# Side-chain replacements in a minibinder against a CN hydrolase domain

Our target is a CN hydrolase domain-containing protein from Chytridiomycetes fungi. Its binding site is mostly β-strand, with hydrophobic residues bordered by polar loops and helices.

The target sequence: MAALVGARNFRLALVQLLVTASKETNLQNARRKILEASQNGANVVVLPECFNSPYGTKYFPEYAEKVPGGPSTTALSRMAQDANVWLIGGSIPELSVTDTTKYYNTCTIYSPTGELAATHRKL

The starting binder, 66 residues long: MKKYNLKDVDETIDLKNGDKLSIDKYEDSVEVTLYDEDDEDGDKVVISIKDDDDDSIIIDVTIYES

The predicted pose of the binder on its target:
């Protein structure tokens, strides 16, 4: 069977992750799954809500980070770039830069070049 | 139409003829749409990121089949 010239189909990977108390471990596990999905032909990858930290707003003070430019968004940008995929980065706790008593639950979306293409922030 | 809850799914979805991706930002959501520019009645996938109760967001994946 001949492949159609010029057609590029999407393969979307929906990733499940077991979240731990270690942000570094959670990021490493996400990276592994994203690269595996890309090796299996995915060009769009979706991560789950709150993938980098334990679930619940009681954990936000401990785990919240700057978005963009914090450790998780820096890592997600690199993962999208290295895997050459569109990455819907699930969500992470975000610290407000204008009011350090405020936190957001924030989804970031990256292009295959690692550029931040969109952000959705839940107060 | 087929919809996925990301909490319980480790899944791969092929969009047979899709070659375009669009991102649309709305007041309370973001939508990423995978579609075939040449067949607007064809299959498409919509990834919706929207507010849920209190401190949550929902990430829904909906597959529209022709």
């Amino acid at each position: 069977m001949a492949a159609l010239v010029g057609a590029r189909n999407f393969r979307l990977a929906l990733v499940q992750l077991l979240v731990t108390a270690s942000k570094e471990t959670n990021l490493q596990n996400a990276r592994r799954k994203i690269l595996e999905a890309s090796q299996n032909g995915a060009n769009v990858v979706v991560l789950p809500e709150c993938f980098n930290s334990p679930y619940g707003t009681k954990y936000f003070p401990e785990y919240a980070e700057k978005v963009p430019g914090g450790p998780s968004t820096t890592a997600l940008s690199r993962m999208a770039q290295d895997a050459n995929v569109w990455l819907i980065g699930g969500s992470i706790p975000e610290l407000s830069v204008t009011d350090t008593t405020k936190y957001y639950n924030t989804c970031t979306i990256y292009s295959p070049t690692g550029e931040l293409a969109a952000t959705h922030r839940k107060l | 139409m087929k919809k996925y809850n990301l909490k319980d799914v480790d899944e791969t979805i092929d969009l047979k003829n899709g070659d375009k991706l669009s991102i649309d930002k709305y007041e309370d959501s973001v939508e990423v749409t995978l579609y075939d520019e040449d067949d607007e009645d064809g299959d498409k996938v919509v990834i919706s990121i929207k507010d849920d109760d209190d401190d949550s967001i929902i990430i829904d994946v909906t597959i529209y089949e022709s």

Structures and binding effects alike are predicted from modelled interfaces, not measured. Each replacement is made in the best binder so far, which we call the parent.

## Glutamate in place of Asp10

We begin in a binder loop, where Asp10 forms a salt bridge with the target's Lys33. With glutamate there, the predicted effect is positive, and this design becomes the parent.

Glu10 keeps the bridge and also packs against the target's Gln16, which gains a backbone hydrogen bond from the binder's Val9. The extra methylene probably lets the loop reach both partners.

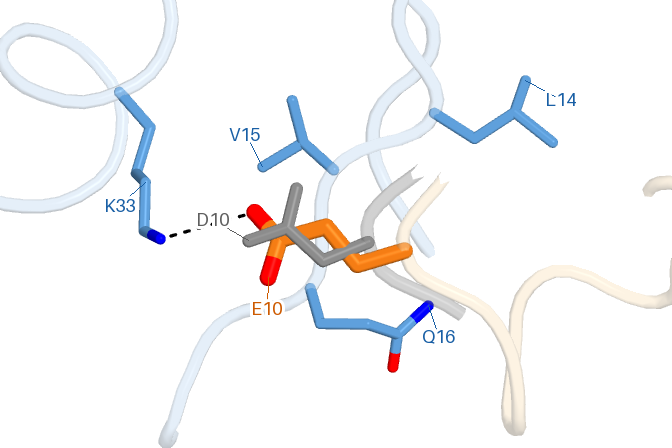
Glutamate in place of Asp10 near the target's Gln16 and Lys33, with the old side chain gray, the new one orange and target residues blue. Throughout, dashed lines are the polar contacts of just the one model drawn; a bond that most other predictions lack is treated as absent in the text.

## Leucine in place of Ile57

Ile57, on the binder's sixth strand, packs against the target's Glu49, Ser91 and Lys122. Leucine scores about level with it, so the parent stays.

Leu57 keeps a backbone hydrogen bond to Glu49, but trades packing on Glu49 and Ser91 for the target's Asn105. The newly gained Gln16 contacts also disappear.

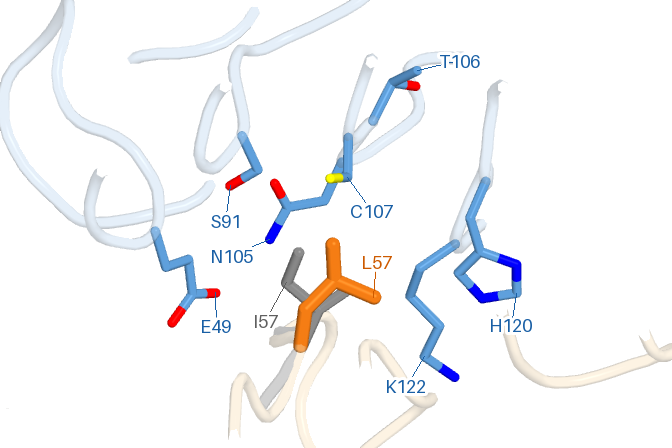
Leucine in place of Ile57, with the target's Glu49, Ser91, Asn105 and Lys122.

## Leucine in place of Ile49

On the fifth strand, Ile49 lies against the target's Ile88, Cys107 and His120. The leucine design is predicted to bind worse and is dropped.

Leu49 loses His120, although other binder residues gain contacts. Isoleucine branches closer to the backbone, which may suit both the strand and this pocket.

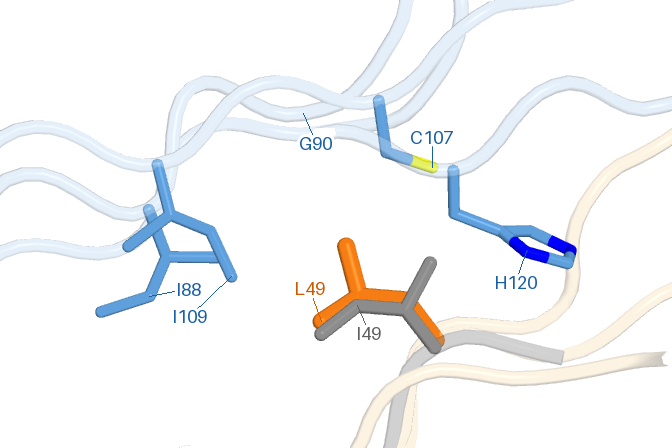
Leucine in place of Ile49, beside the target's Ile88, Cys107 and His120.

## Valine in place of Ile13

Ile13, on the second strand, pairs its backbone with the target's Leu12 and packs on Leu12 and Leu14. With valine, the model finds binding more likely, and we have a new parent.

Val13 keeps both interactions with Leu12 but gives up Leu14. The contacts do not explain the gain, though a smaller side chain might let the strands sit more comfortably.

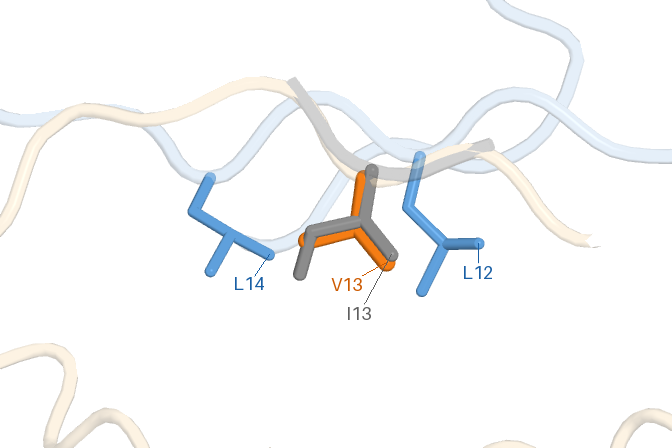
Valine in place of Ile13, with the target's Leu12 and Leu14.

## Isoleucine in place of Val9, histidine in place of Asn17

Both are loop residues: Val9 grazes the target's Leu14 through Gln16, and Asn17 brushes its Arg8 and Asn9. This design scores far below the parent, which we keep.

Ile9 makes a backbone hydrogen bond to Gln16, His17 hardly reaches Asn9, and the binder's Ile47 loses the target's Ile88. That lost packing may matter, but we cannot separate the replacements.

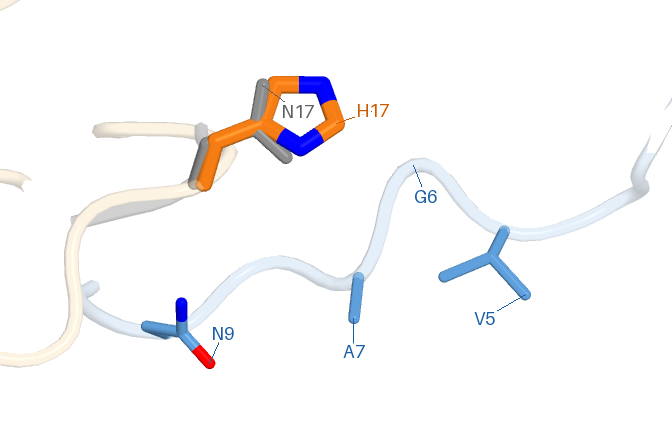
Histidine in place of Asn17, near the target's Ala7 and Asn9.

## Valine in place of Leu6, lysine in place of Ile47

Leu6, on the first strand, packs on the target's Leu14 and Val46. Ile47, on the fifth, packs on its Leu12 and Ile88. The predicted effect is strongly negative, and the parent stands.

The model cannot place this binder reliably, so we have no new contacts to read. Burying lysine's charge among hydrocarbons is a plausible cause, but shortening Leu6 could also contribute.

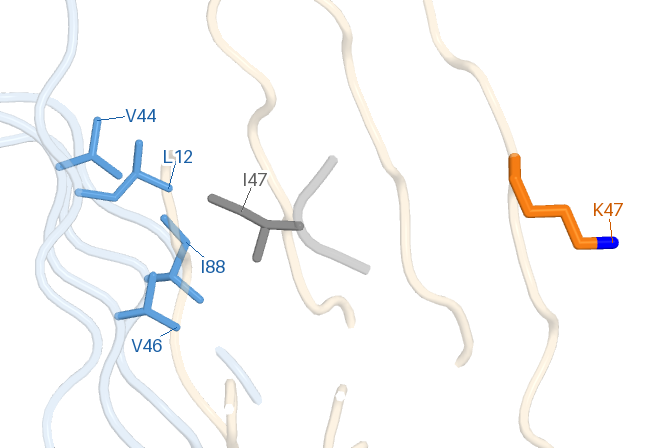
Lysine in place of Ile47, laid onto the parent's pose near the target's Leu12, Val44, Val46 and Ile88.

## Tyrosine in place of Ile59

Ile59, on the sixth strand, rests on the target's Gly90. With tyrosine, the design is predicted to bind much worse, and we discard it.

Yet Tyr59 adds packing on the target's Val46, Glu49 and Cys107, and hydrogen bonds to the backbone of Gly90 and Ser91. Meanwhile the binder's Ile57 loses its packing on Glu49 and Ser91. The ring probably crowds its neighbour, so extra contacts need not mean a better fit.

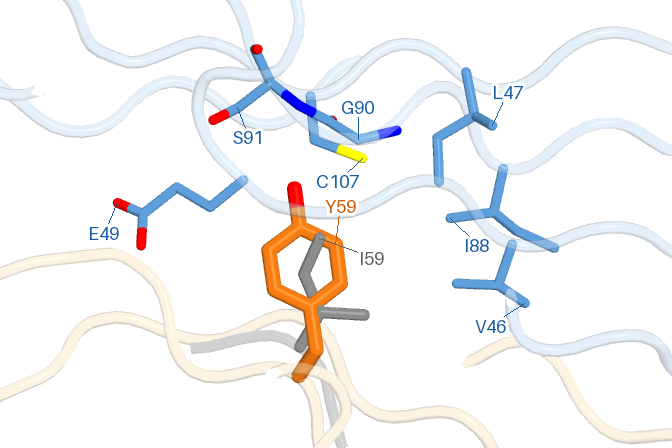
Tyrosine in place of Ile59, among the target's Val46, Glu49, Gly90, Ser91 and Cys107.

## Leucine in place of Ile57, with Val13 present

Ile57 still packs on the target's Glu49, Ser91 and Lys122, but the parent now carries Val13. This time leucine scores far below the parent and is set aside.

Leu57 shifts toward the target's Asn105 just as before, so its contacts cannot explain the different outcome. Either the background matters or the prediction is variable here.

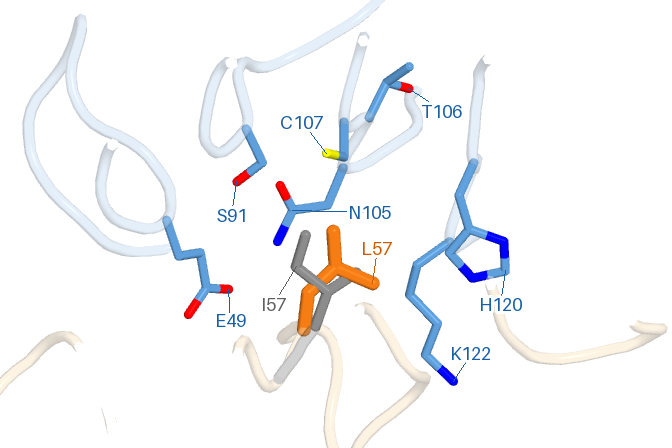
Leucine in place of Ile57, with the target's Glu49, Ser91, Asn105 and Lys122.

## Aspartate in place of Ser56

Ser56, on the sixth strand, only skims the target's Glu49, Tyr55, Asn105 and Lys122. Aspartate leaves predicted binding essentially unchanged, and the parent remains.

Asp56 packs on Tyr55 and the binder's Ile57 gains packing, but binder residues 55 and 57 lose backbone hydrogen bonds to the target. The binder's Asp8 also nears the like-charged Glu49. Gains and losses seem to cancel.

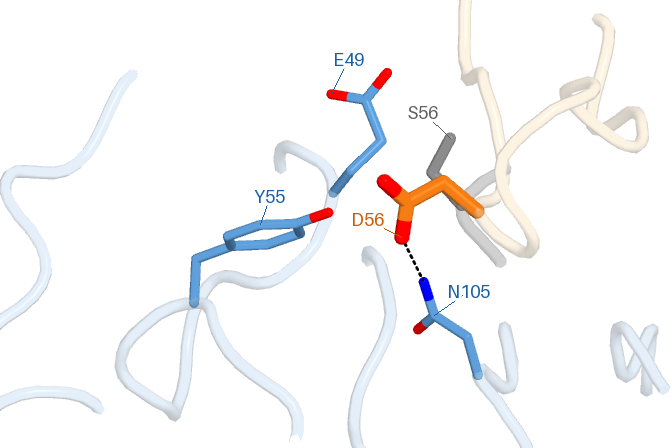
Aspartate in place of Ser56, near the target's Glu49, Tyr55 and Asn105.

## Glutamate in place of Asp28

Asp28 sits in a binder loop, in marginal contact with the target's His120. The glutamate design is far less likely to bind, by the model, and is not kept.

Glu28 is just as marginal, so the contacts offer no explanation. Perhaps the shorter aspartate supports the loop's own shape.

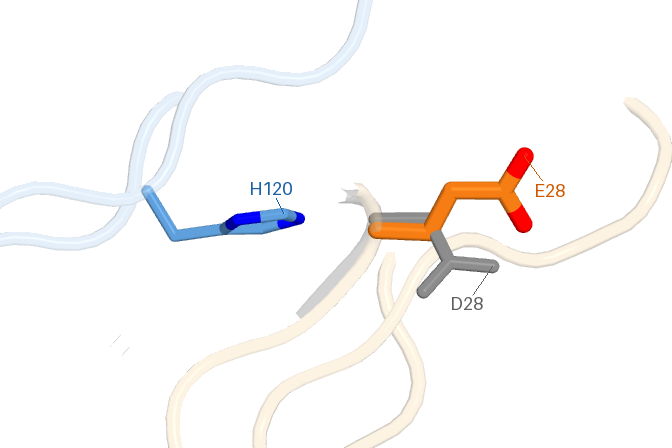
Glutamate in place of Asp28, near the target's His120.

## Asparagine in place of Asp19, histidine in place of Lys25

On the third strand, Asp19 brushes the target's Asn9 and Phe10, while Lys25 hydrogen bonds to the backbone of its Thr119. The pair scores above the parent and is carried forward.

Asn19 lies lightly against the target's Arg8 and Phe10, and His25 loses the hydrogen bond. Removing charges at the interface edge might make it cheaper to shed water, but the contacts show no clear cause, and neither replacement can take sole credit.

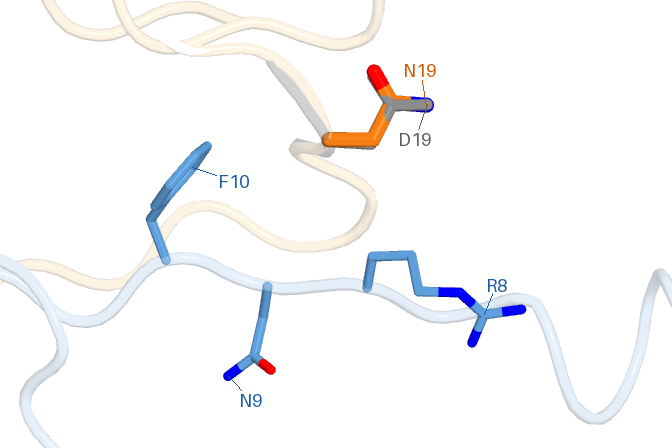
Asparagine in place of Asp19, near the target's Arg8, Asn9 and Phe10.

## Tryptophan in place of Leu15, tyrosine in place of Lys50

Leu15, on the second strand, packs on the target's Phe10 and pairs with its backbone. Lys50, on the fifth, scarcely meets the target's His120. Predicted binding is much worse, so the parent is retained.

Both rings simply repeat the old contacts, and the binder even gains backbone hydrogen bonds to the target's Gln16. The added bulk may strain the fit, though the contacts do not show how.

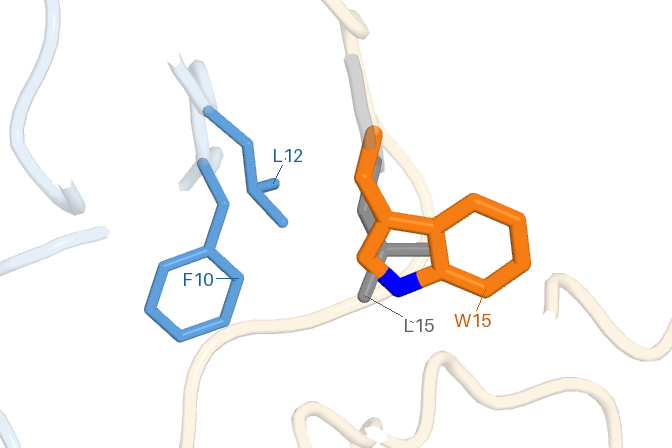
Tryptophan in place of Leu15, beside the target's Phe10 and Leu12.

## Aspartate in place of Glu10, lysine in place of Asp52, leucine in place of Ile57

Glu10 engages the target's Gln16 and Lys33, Asp52 grazes its Lys122, and Ile57 packs on its Glu49, Ser91 and Lys122. Together the replacements have a negative predicted effect, and none is kept.

Asp10 holds both partners, Lys52 stays peripheral, and Leu57 again leaves Ser91 for the target's Asn105. The binder's Leu34 and Ile49 lose the target's Val44 and His120, respectively. Looser packing may be responsible, but no single replacement is isolated.

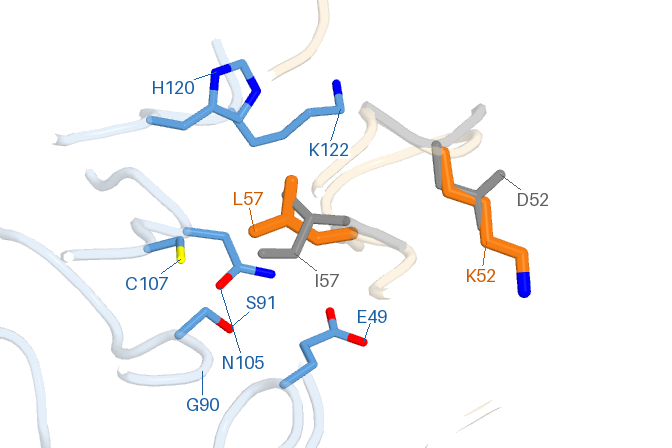
Leucine in place of Ile57 and lysine in place of Asp52, near the target's Glu49, Ser91, Asn105 and Lys122.

## Phenylalanine in place of Lys7, arginine in place of Tyr35

Lys7, in a loop, has no stable target contact, and Tyr35, on the fourth strand, just brushes the target's Phe10. This design scores below the parent and goes no further.

Phe7 only grazes the target's Gln16, and Arg35 remains at the fringe of Phe10. Any cost may lie within the binder, since the interface explains little.

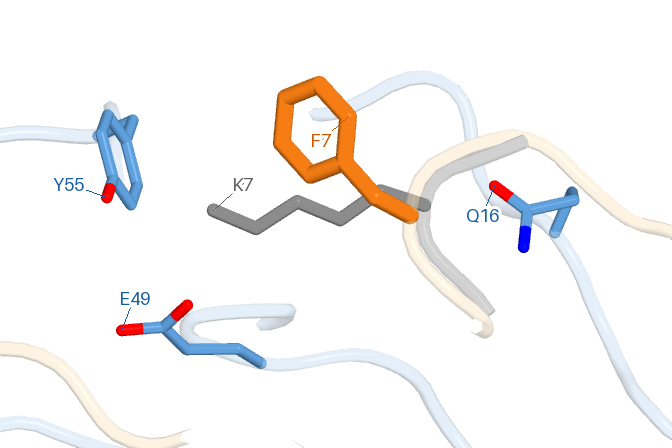
Phenylalanine in place of Lys7, near the target's Gln16, Glu49 and Tyr55.

## Isoleucine in place of Gly18, asparagine in place of Asp51, histidine in place of Asp55

Gly18, in a loop, pairs its backbone with the target's Arg8. Asp51, on the fifth strand, hydrogen bonds to the target's His120 and packs on its Lys122. Asp55, in another loop, packs on the target's Thr57 and makes a backbone hydrogen bond to its Asn105. The design is predicted to bind better and becomes the parent.

Ile18 trades the backbone pairing for packing on the target's Phe10. Asn51 preserves the old contacts without the charge. His55 keeps its predecessor's partners and adds packing and a hydrogen bond with the target's Leu123. Broader coverage at the edges probably helps, though the credit belongs to the set.

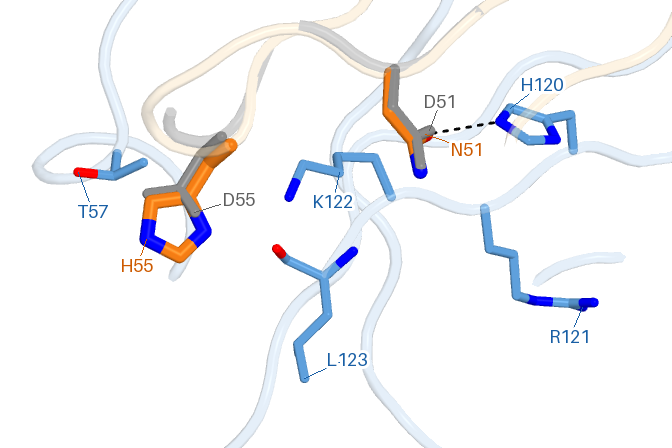
Histidine in place of Asp55 and asparagine in place of Asp51, with the target's Thr57, His120, Lys122 and Leu123.

## Tyrosine in place of Asp28, arginine in place of Leu34

Asp28 lies at the margin of the target's His120, and Leu34, on the fourth strand, packs on its Phe10 and Val44. By the model, this design is far less likely to bind, and the parent stays.

No dependable pose emerges. Arginine would bring charge into a hydrophobic patch, but position 28 has already proved sensitive, so either replacement could be responsible.

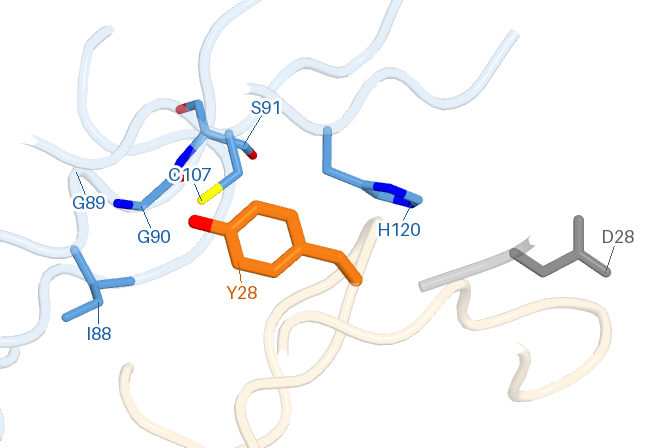
Tyrosine in place of Asp28, laid onto the parent's pose near the target's Ile88, Cys107 and His120.

## The resulting binder

The best design overall carries Glu10, Val13, Ile18, Asn19, His25, Asn51 and His55. It scores far above the starting binder, with a confidently predicted interface.

Its sequence: MKKYNLKDVEETVDLKNINKLSIDHYEDSVEVTLYDEDDEDGDKVVISIKNDDDHSIIIDVTIYES

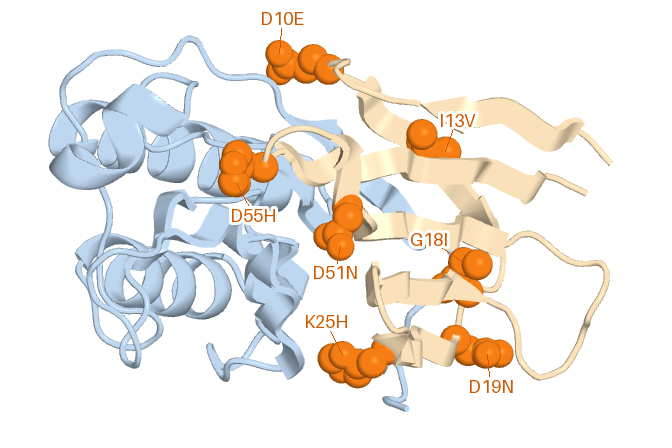
The whole complex, with the target pale blue, the binder pale orange and the replaced side chains as orange spheres.

## What this target wants

The predictions favor a binder strand whose residues 11, 13 and 15 pair with the backbone of the target's Leu14, Leu12 and Phe10, with compact valine at 13. Aliphatic side chains carry the centre: the binder's Leu34 on the target's Phe10 and Val44, Ile47 on Ile88, Ile49 on Cys107 and His120, Ile57 on Ser91, and Ile59 on Gly90.

At the edges, they favor the binder's Glu10 facing the target's Lys33, and its Asp14 remains paired with Arg11. Asn19 and His25 are favored as a pair, and Ile18, Asn51 and His55 as a group.

They argue against leucine at binder positions 49 and 57, tyrosine at 59, and replacing Asp28, however little it touches. Charge at 34 or 47 and tryptophan at 15 also look risky, although each is tested only alongside another replacement.